# Reading an antibody interface on a ParB/Sulfiredoxin domain-containing protein

The starting design was an antibody Fv that sat against a ParB/Sulfiredoxin domain-containing protein from a Betaproteobacteria bacterium, mostly through its heavy-chain loops. Nothing here was measured: all structures and outcomes were predicted.

Starting design: VH: EVQLQESGPSLVKPSQTLSLTCSVTGDSIESGYQNWIRKFPGNKLEYMGYINPLGRARYNPSLESRISITRDTSKNQYYLQLNSVTTEDTATYFCARDDFTDQREYWGQGTTLTVSS VL: QAVVTQESALTTSPGETVTLTCRSSTGAVATGYFVNWVQEKPDHLFTGLIGGTSYRYPGVPARFSGSLIGDKAALTITGAQTEDEAIYFCALRKGRLLVFGGGTKLTVL

Target: MRLERIRCTDISPDPRGGRYQSQQSDALADSIRLHGVLRPVLLRASSDGYVIVHGERRWRAAQSLGLEAIPALIVQDFPRSA

Structure prediction before any mutation:
Amino acid sequence: MRLERIRCTDISPDPRGGRYQSQQSDALADSIRLHGVLRPVLLRASSDGYVIVHGERRWRAAQSLGLEAIPALIVQDFPRSA
Amino acid sequence: EVQLQESGPSLVKPSQTLSLTCSVTGDSIESGYQNWIRKFPGNKLEYMGYINPLGRARYNPSLESRISITRDTSKNQYYLQLNSVTTEDTATYFCARDDFTDQREYWGQGTTLTVSS
Amino acid sequence: QAVVTQESALTTSPGETVTLTCRSSTGAVATGYFVNWVQEKPDHLFTGLIGGTSYRYPGVPARFSGSLIGDKAALTITGAQTEDEAIYFCALRKGRLLVFGGGTKLTVL
């Protein structure tokens, strides 16, 4: 598990996750605007790049606020049964 | 102090493969985003592609059929290959690094490559 | 494919405020583009100025600022100096596609 700063546009939503609901809290947006993303998001490395595991609200808020990169913890992808 | 330096041939014949090296000193290429950019005669810039911290490359779609970007972390170098070059590939080639930890963008000095018979 | 358009040339004087613009053919820049501004001085000396629309990189003079104005990105130089004479490129990214503008030659007289 490695801490990296990852470009927001290099991150993808989980293809099996629920649809992201649109509203961001003003407090989260204000915190990100003032401080950036303080708690790393959790990403898994996959064949298609980085997939969000945890922190989707932080990632989407950062992206909408124009941050280029966010702090992330990257875990190895677990293989699926053939 | 982070520095980037391009190296490679200055002349390549049409239909051959262009191969360039970017040597990075002062920080590891296992972090950040390593890019290739070229500047044509007439001052037009083209973004060619990048290699990310996973070692995965992404390319400008216009080049995807003939470009390869790779790296060697033990030498702290990353590479550009461009296959089947024509005179339209004559340009100055730059390596560039986006470092989000120190929040800087680093550029090499560029290396001019001419494609000519 | 997107075309990114900049003024080809602008002239200003020391102490004046000048604004360079950057526009996309495929839509308003505010609709999710990442905006990057770079400066080129003689002998291929490229210096990154602004990332993420308005983030000024360390060491870049405070007279440089980035913003969105209408449907365009903008680089404003407040109190231009003679050493600001250069070519300025914007680059726009939506997803993984990065596209450079044609560059603006700024003359400071």

Numbering runs sequentially along each chain, without an antibody scheme. Heavy Tyr33, Tyr50 and Asn52 hydrogen-bonded to target Asp10, which also formed a salt bridge with light Arg96. Heavy Asp98 paired with target Arg7, and light Arg93 with target Glu68. Heavy Leu54 rested against target Ala45 and Tyr50, while heavy Arg56 and Arg58 held the backbone of the target loop from Ser46 to Asp48.

Each variant was compared with the parent sequence, meaning the best design up to that point.

## Around target Arg7 and Asp10

Scoring heavy F100Y suggested better binding to the target. The phenylalanine in CDR-H3 had lain against target Arg5, Arg7, Glu68 and Ala69. Tyrosine kept those contacts and added hydrogen bonds to Arg7 and Glu68, so its hydroxyl probably suited the charged surroundings of the ring. The change was carried forward.

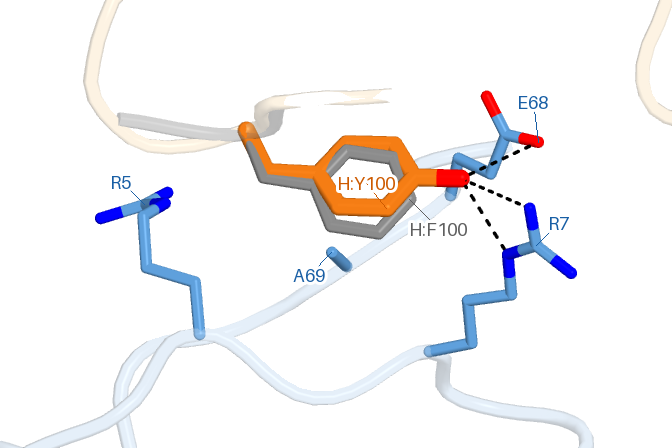
Heavy F100Y beside target Arg5, Arg7, Glu68 and Ala69, with the old side chain gray, the new one orange and target residues blue. Dashes in these pictures mark polar contacts in a single prediction; the text follows the consensus of the predictions, so the two can differ.

With heavy Y50I, heavy T101I and light R93K tried together, predicted binding dropped sharply, and the complex could not be modelled reliably. In the parent sequence, heavy Tyr50 had hydrogen-bonded to target Asp10, light Arg93 had paired with target Glu68, and heavy Thr101 had only grazed target Arg5. Isoleucine cannot replace a tyrosine's hydrogen bond, which made Y50I a suspect, though no change was isolated. None was kept.

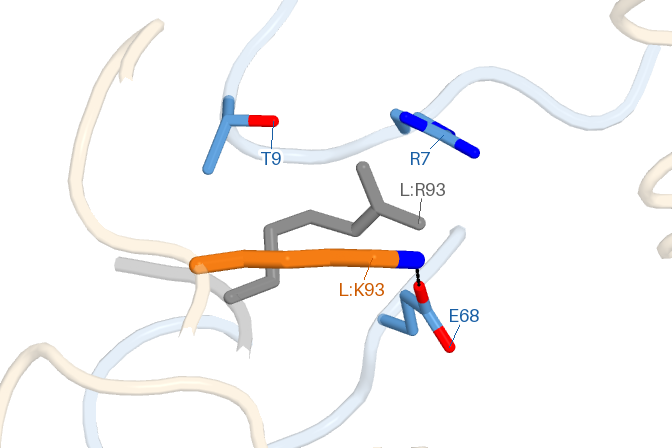
Light R93K with target Arg7, Thr9 and Glu68.

Binding strength for the light R96K variant seemed higher in the model than for the parent sequence. Lysine in CDR-L3 preserved the salt bridge to target Asp10 and added a hydrogen bond to the backbone of target Asp48, although heavy Leu54 lost one to target Tyr50. The smaller charged tip may have fitted this spot more easily. Lys96 was retained.

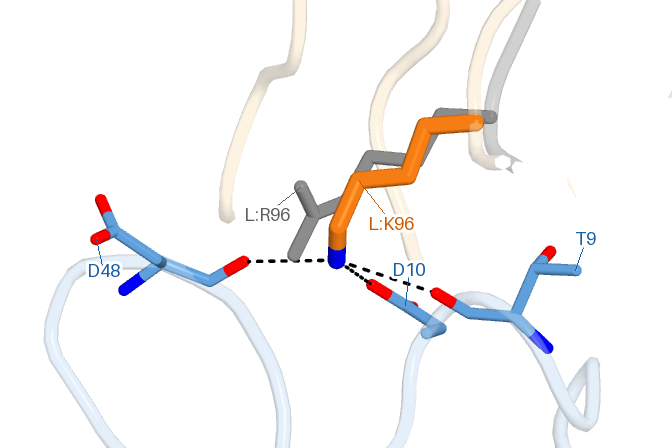
Light R96K with target Thr9, Asp10 and Asp48.

## CDR-H2 and target Tyr50

Scoring heavy P53S with heavy L54I suggested improved binding. Proline had made only nonpolar contact with target Glu4 and Ile6. Serine hydrogen-bonded to target Glu4 and Tyr50, and also reached that tyrosine through its backbone NH, a donor that proline lacks. Isoleucine stayed against target Ala45 and Tyr50, trading Ile74 for Gly49. Light Lys96 lost its bond to target Asp48. Both changes entered the parent sequence, and the credit could not be divided between them.

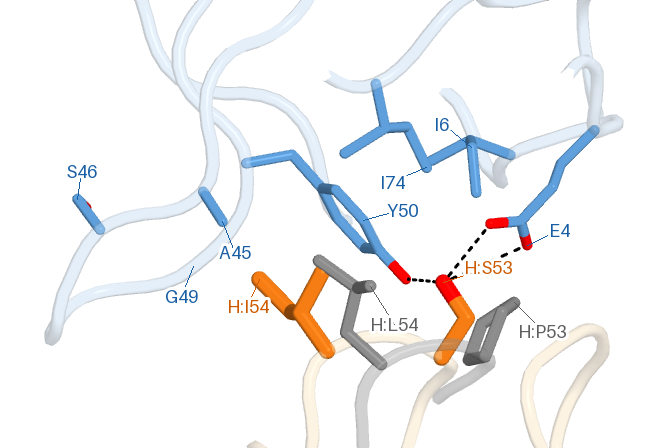
Heavy P53S and L54I among target Glu4, Ile6, Ala45, Gly49, Tyr50 and Ile74.

Heavy Y50N, heavy I54L and light G95N were tried together, and binding fell steeply, per the model. Asparagine at heavy 50 no longer reached target Asp10, and the restored leucine kept only its contact with target Tyr50. New interactions, including a backbone hydrogen bond from light Asn95 to target Thr9, did not compensate. Losing heavy Tyr50 was again a plausible but unproven cause, and the variant was dropped.

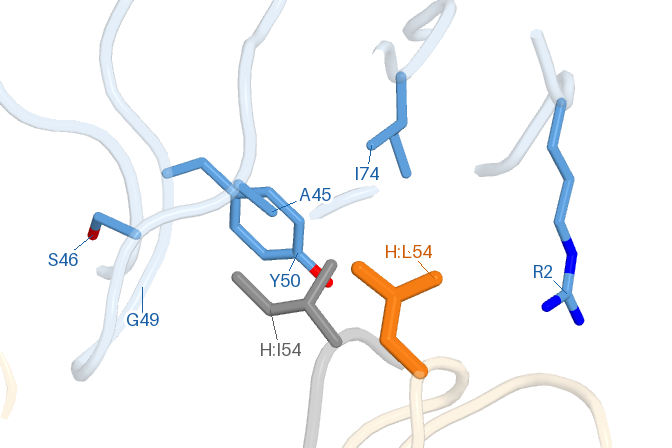
Heavy I54L near target Ala45, Gly49, Tyr50 and Ile74.

Predicted binding strength for heavy S53I was far below that of the parent sequence. Isoleucine touched target Glu4 but made none of serine's hydrogen bonds, and neighboring heavy Ser31, Tyr50 and Asn52 each lost a contact. That spread suggested that a bulky, branched side chain had pushed the loop out of position. Serine stayed.

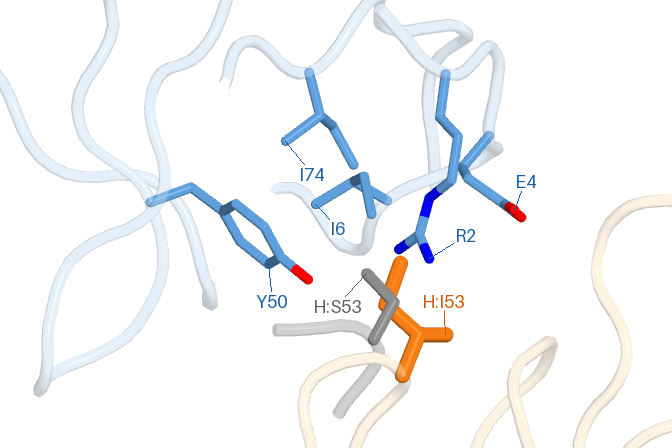
Heavy S53I with target Glu4, Ile6, Tyr50 and Ile74.

## Along the target strand at Glu4

Scoring heavy I29V, heavy T101N and light L98W together suggested stronger binding. Heavy 29 made no lasting target contact before or after, and the new light tryptophan only brushed target Arg7 and Glu68. The clearest difference was at heavy 101, where asparagine replaced a glancing contact with hydrogen bonds to target Glu4 and the Arg5 backbone. Heavy Ser31 and Gly32 also gained bonds to Glu4, while heavy Ser53 lost its own.

An amide both donates and accepts hydrogen bonds, which suits an exposed strand, but T101N was never tested alone. All three changes were carried forward.

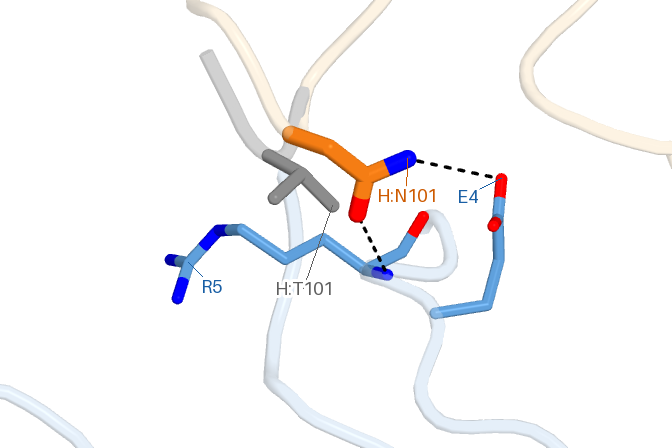
Heavy T101N beside target Glu4 and Arg5.

When heavy S53G was tried, modelled binding held about steady. Glycine gave up serine's hydrogen bonds to target Tyr50, and heavy Ser31 and Asn101 lost theirs to target Glu4. Set beside the isoleucine result, this implied that small size mattered more here than the hydroxyl. The parent sequence kept serine.

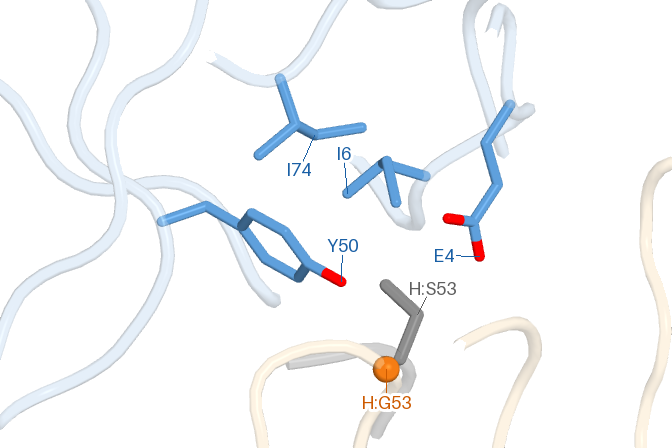
Heavy S53G with target Glu4, Ile6, Tyr50 and Ile74.

Binding strength for the variant with heavy E30T and D102R seemed level with the parent sequence in the prediction. Glu30 had bonded to target Arg2 through its backbone, whereas threonine made only slight contact. Position 102 did not engage the target with either charge. Heavy Asn52 also lost its bond to target Asp10, and the contacts did not explain why that cost so little. Neither change was adopted.

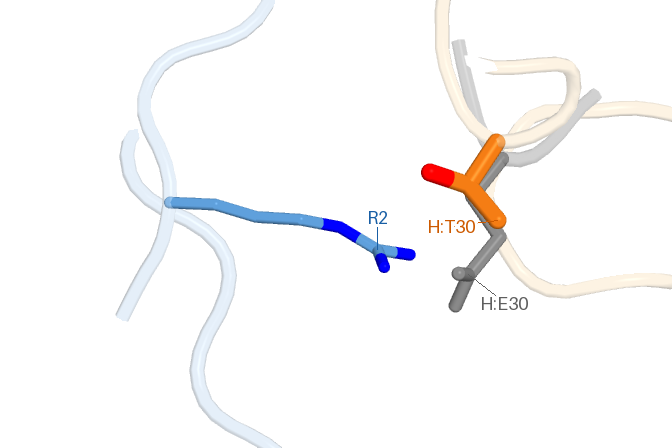
Heavy E30T next to target Arg2.

## CDR-H1 and the center of the site

Scoring heavy Y33M suggested much poorer binding, with no dependable model of the complex. Tyr33 had lain against target Arg7 and Asp10 while hydrogen-bonding to both the Arg7 backbone and Asp10. Methionine offers neither a flat ring nor a hydroxyl, so it probably could not link these residues. As a lone change, it gave direct evidence for keeping the tyrosine.

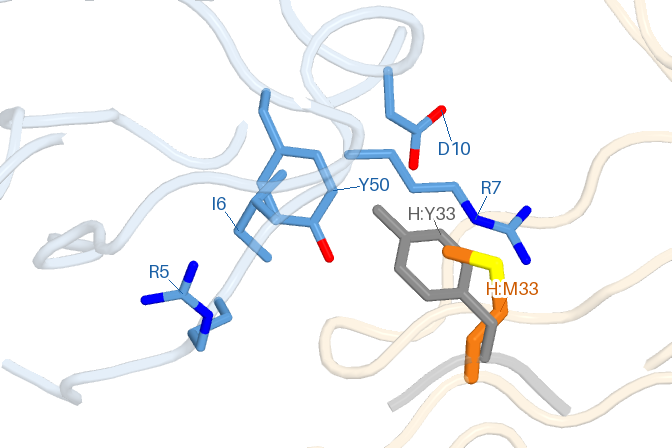
Heavy Y33M, laid onto the earlier design's pose, with target Arg5, Ile6, Arg7, Asp10 and Tyr50.

Heavy Y33R was then tried with heavy S53T; computed binding fell heavily, and again no trustworthy pose emerged. Arginine might in principle pair with target Asp10, but it would also bring positive charge beside target Arg7. Threonine added a branch where serine had fitted against target Glu4 and Tyr50. Either could have contributed, and both were discarded.

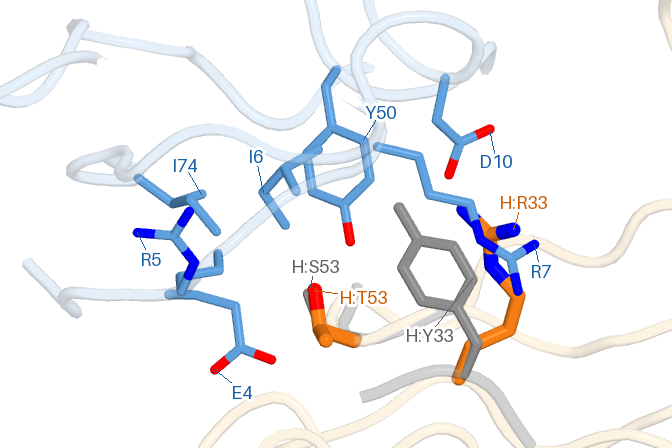
Heavy Y33R and S53T, laid onto the earlier design's pose, with target Glu4, Arg7, Asp10 and Tyr50.

Predicted binding strength with heavy S31N, heavy N52D and light R93G was far lower than for the parent sequence, and the antibody could not be placed with confidence. Ser31 had bonded to target Glu4 and Asn52 to target Asp10, while Arg93 had engaged target Arg7, Thr9 and Glu68. Aspartate would likely repel Asp10, and glycine cannot form the Glu68 salt bridge, but the effects were not separated. The parent sequence stood.

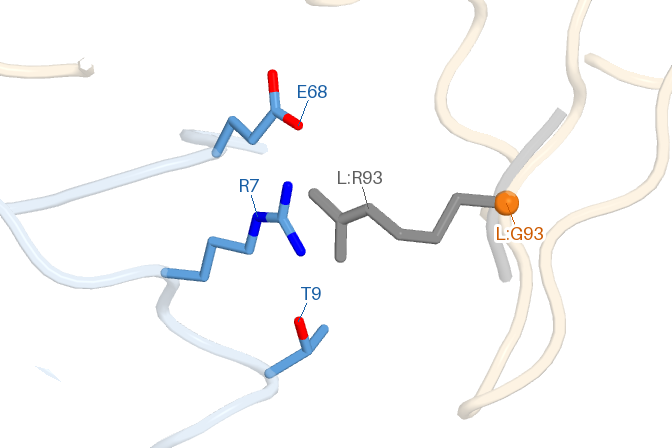
Light R93G, laid onto the earlier design's pose, with target Arg7, Thr9 and Glu68.

## The light-chain rim

Scoring light F34Y suggested essentially unchanged binding. Phenylalanine in CDR-L1 had covered target Gly66, Leu67 and Glu68. Tyrosine touched target Thr9 and Glu68 and hydrogen-bonded to the Leu67 backbone. Here the hydroxyl apparently just exchanged one set of contacts for another, and it was not kept.

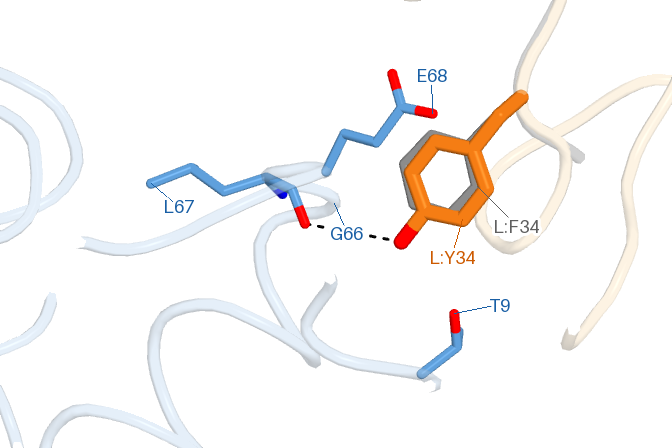
Light F34Y with target Thr9, Gly66, Leu67 and Glu68.

With light Y55N, binding stayed about the same, per the model. Neither residue at this CDR-L2 position made consistent contact with the target, which fitted the neutral result. Tyrosine remained.

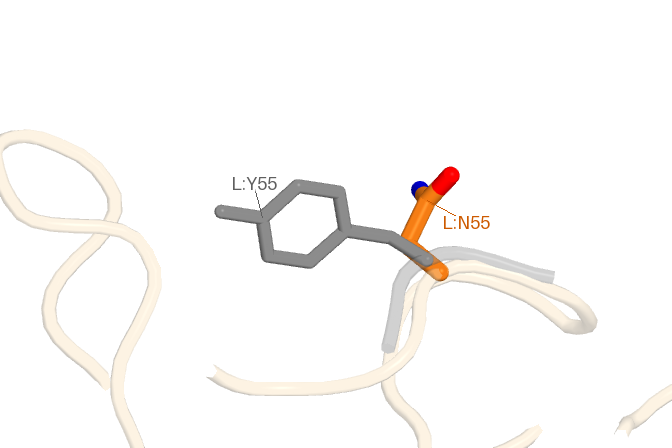
Light Y55N, with no target residue close enough to be drawn.

Binding strength for light T31I was predicted to be roughly that of the parent sequence. Threonine had stood clear of the target, and isoleucine just reached target Ser64 and Gly66, probably burying too little surface to matter. It was left out.

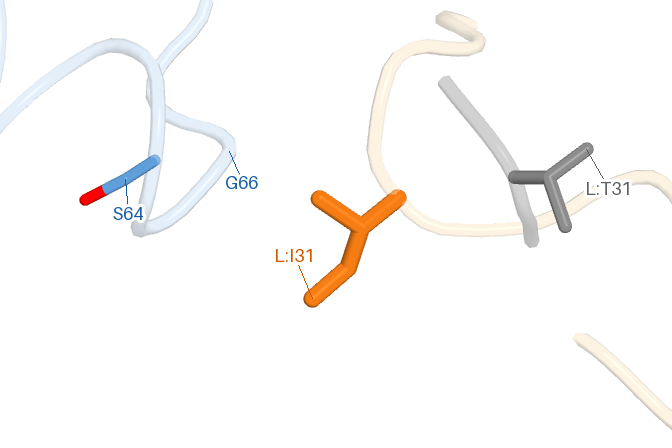
Light T31I near target Ser64 and Gly66, with the old binder laid onto the new pose.

Scoring heavy S31T together with light T31I also suggested little change in binding. This time the isoleucine settled against target Leu65 and Gly66. Heavy Thr31 lacked serine's hydrogen bond to target Glu4, and heavy Asn101 lost its bond there too, while heavy Ser53 regained one. Glu4 seemed able to switch partners, and the pair was not adopted.

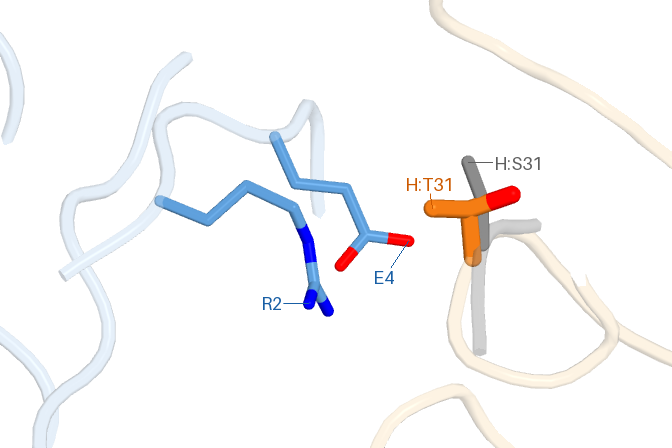
Heavy S31T near target Arg2 and Glu4.

## What this target wants from a binder

The best design carried heavy I29V, P53S, L54I, F100Y and T101N, plus light R96K and L98W. It was predicted to bind far better than the starting design, with a confidently modelled interface.

Final design: VH: EVQLQESGPSLVKPSQTLSLTCSVTGDSVESGYQNWIRKFPGNKLEYMGYINSIGRARYNPSLESRISITRDTSKNQYYLQLNSVTTEDTATYFCARDDYNDQREYWGQGTTLTVSS VL: QAVVTQESALTTSPGETVTLTCRSSTGAVATGYFVNWVQEKPDHLFTGLIGGTSYRYPGVPARFSGSLIGDKAALTITGAQTEDEAIYFCALRKGKLWVFGGGTKLTVL

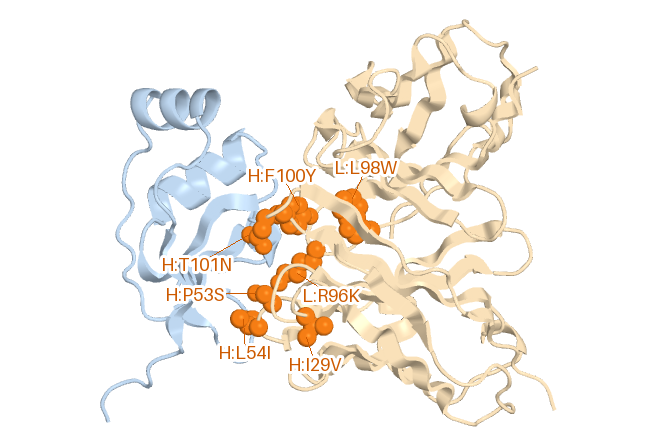
The whole final complex, with the target pale blue, the binder pale orange and side chains that differ from the start as orange spheres.

The predictions favored tyrosines around target Arg7 and Asp10, where a ring and a hydroxyl could work together. The evidence was direct for heavy 33 and 100, and came only from combined changes for heavy 50. Heavy Asn52 supplied another bond to Asp10, while heavy Asp98 and light Arg93 complemented target Arg7 and Glu68. Lysine was preferred over arginine at light 96, although its salt bridge was not among the final design's main contacts.

Toward target Glu4 and Tyr50, the favored arrangement had a small residue at heavy 53, a hydrophobic one at heavy 54 and polar partners such as heavy Ser31 and Asn101. Heavy Arg56 and Arg58, never varied, held the adjoining target loop. The changes tried at light 31, 34 and 55 made little difference.

The predictions argued against replacing heavy Tyr33 or putting a bulky branched residue at heavy 53. Less certainly, they also argued against removing heavy Tyr50 or light Arg93, or placing an acid at heavy 52 beside target Asp10.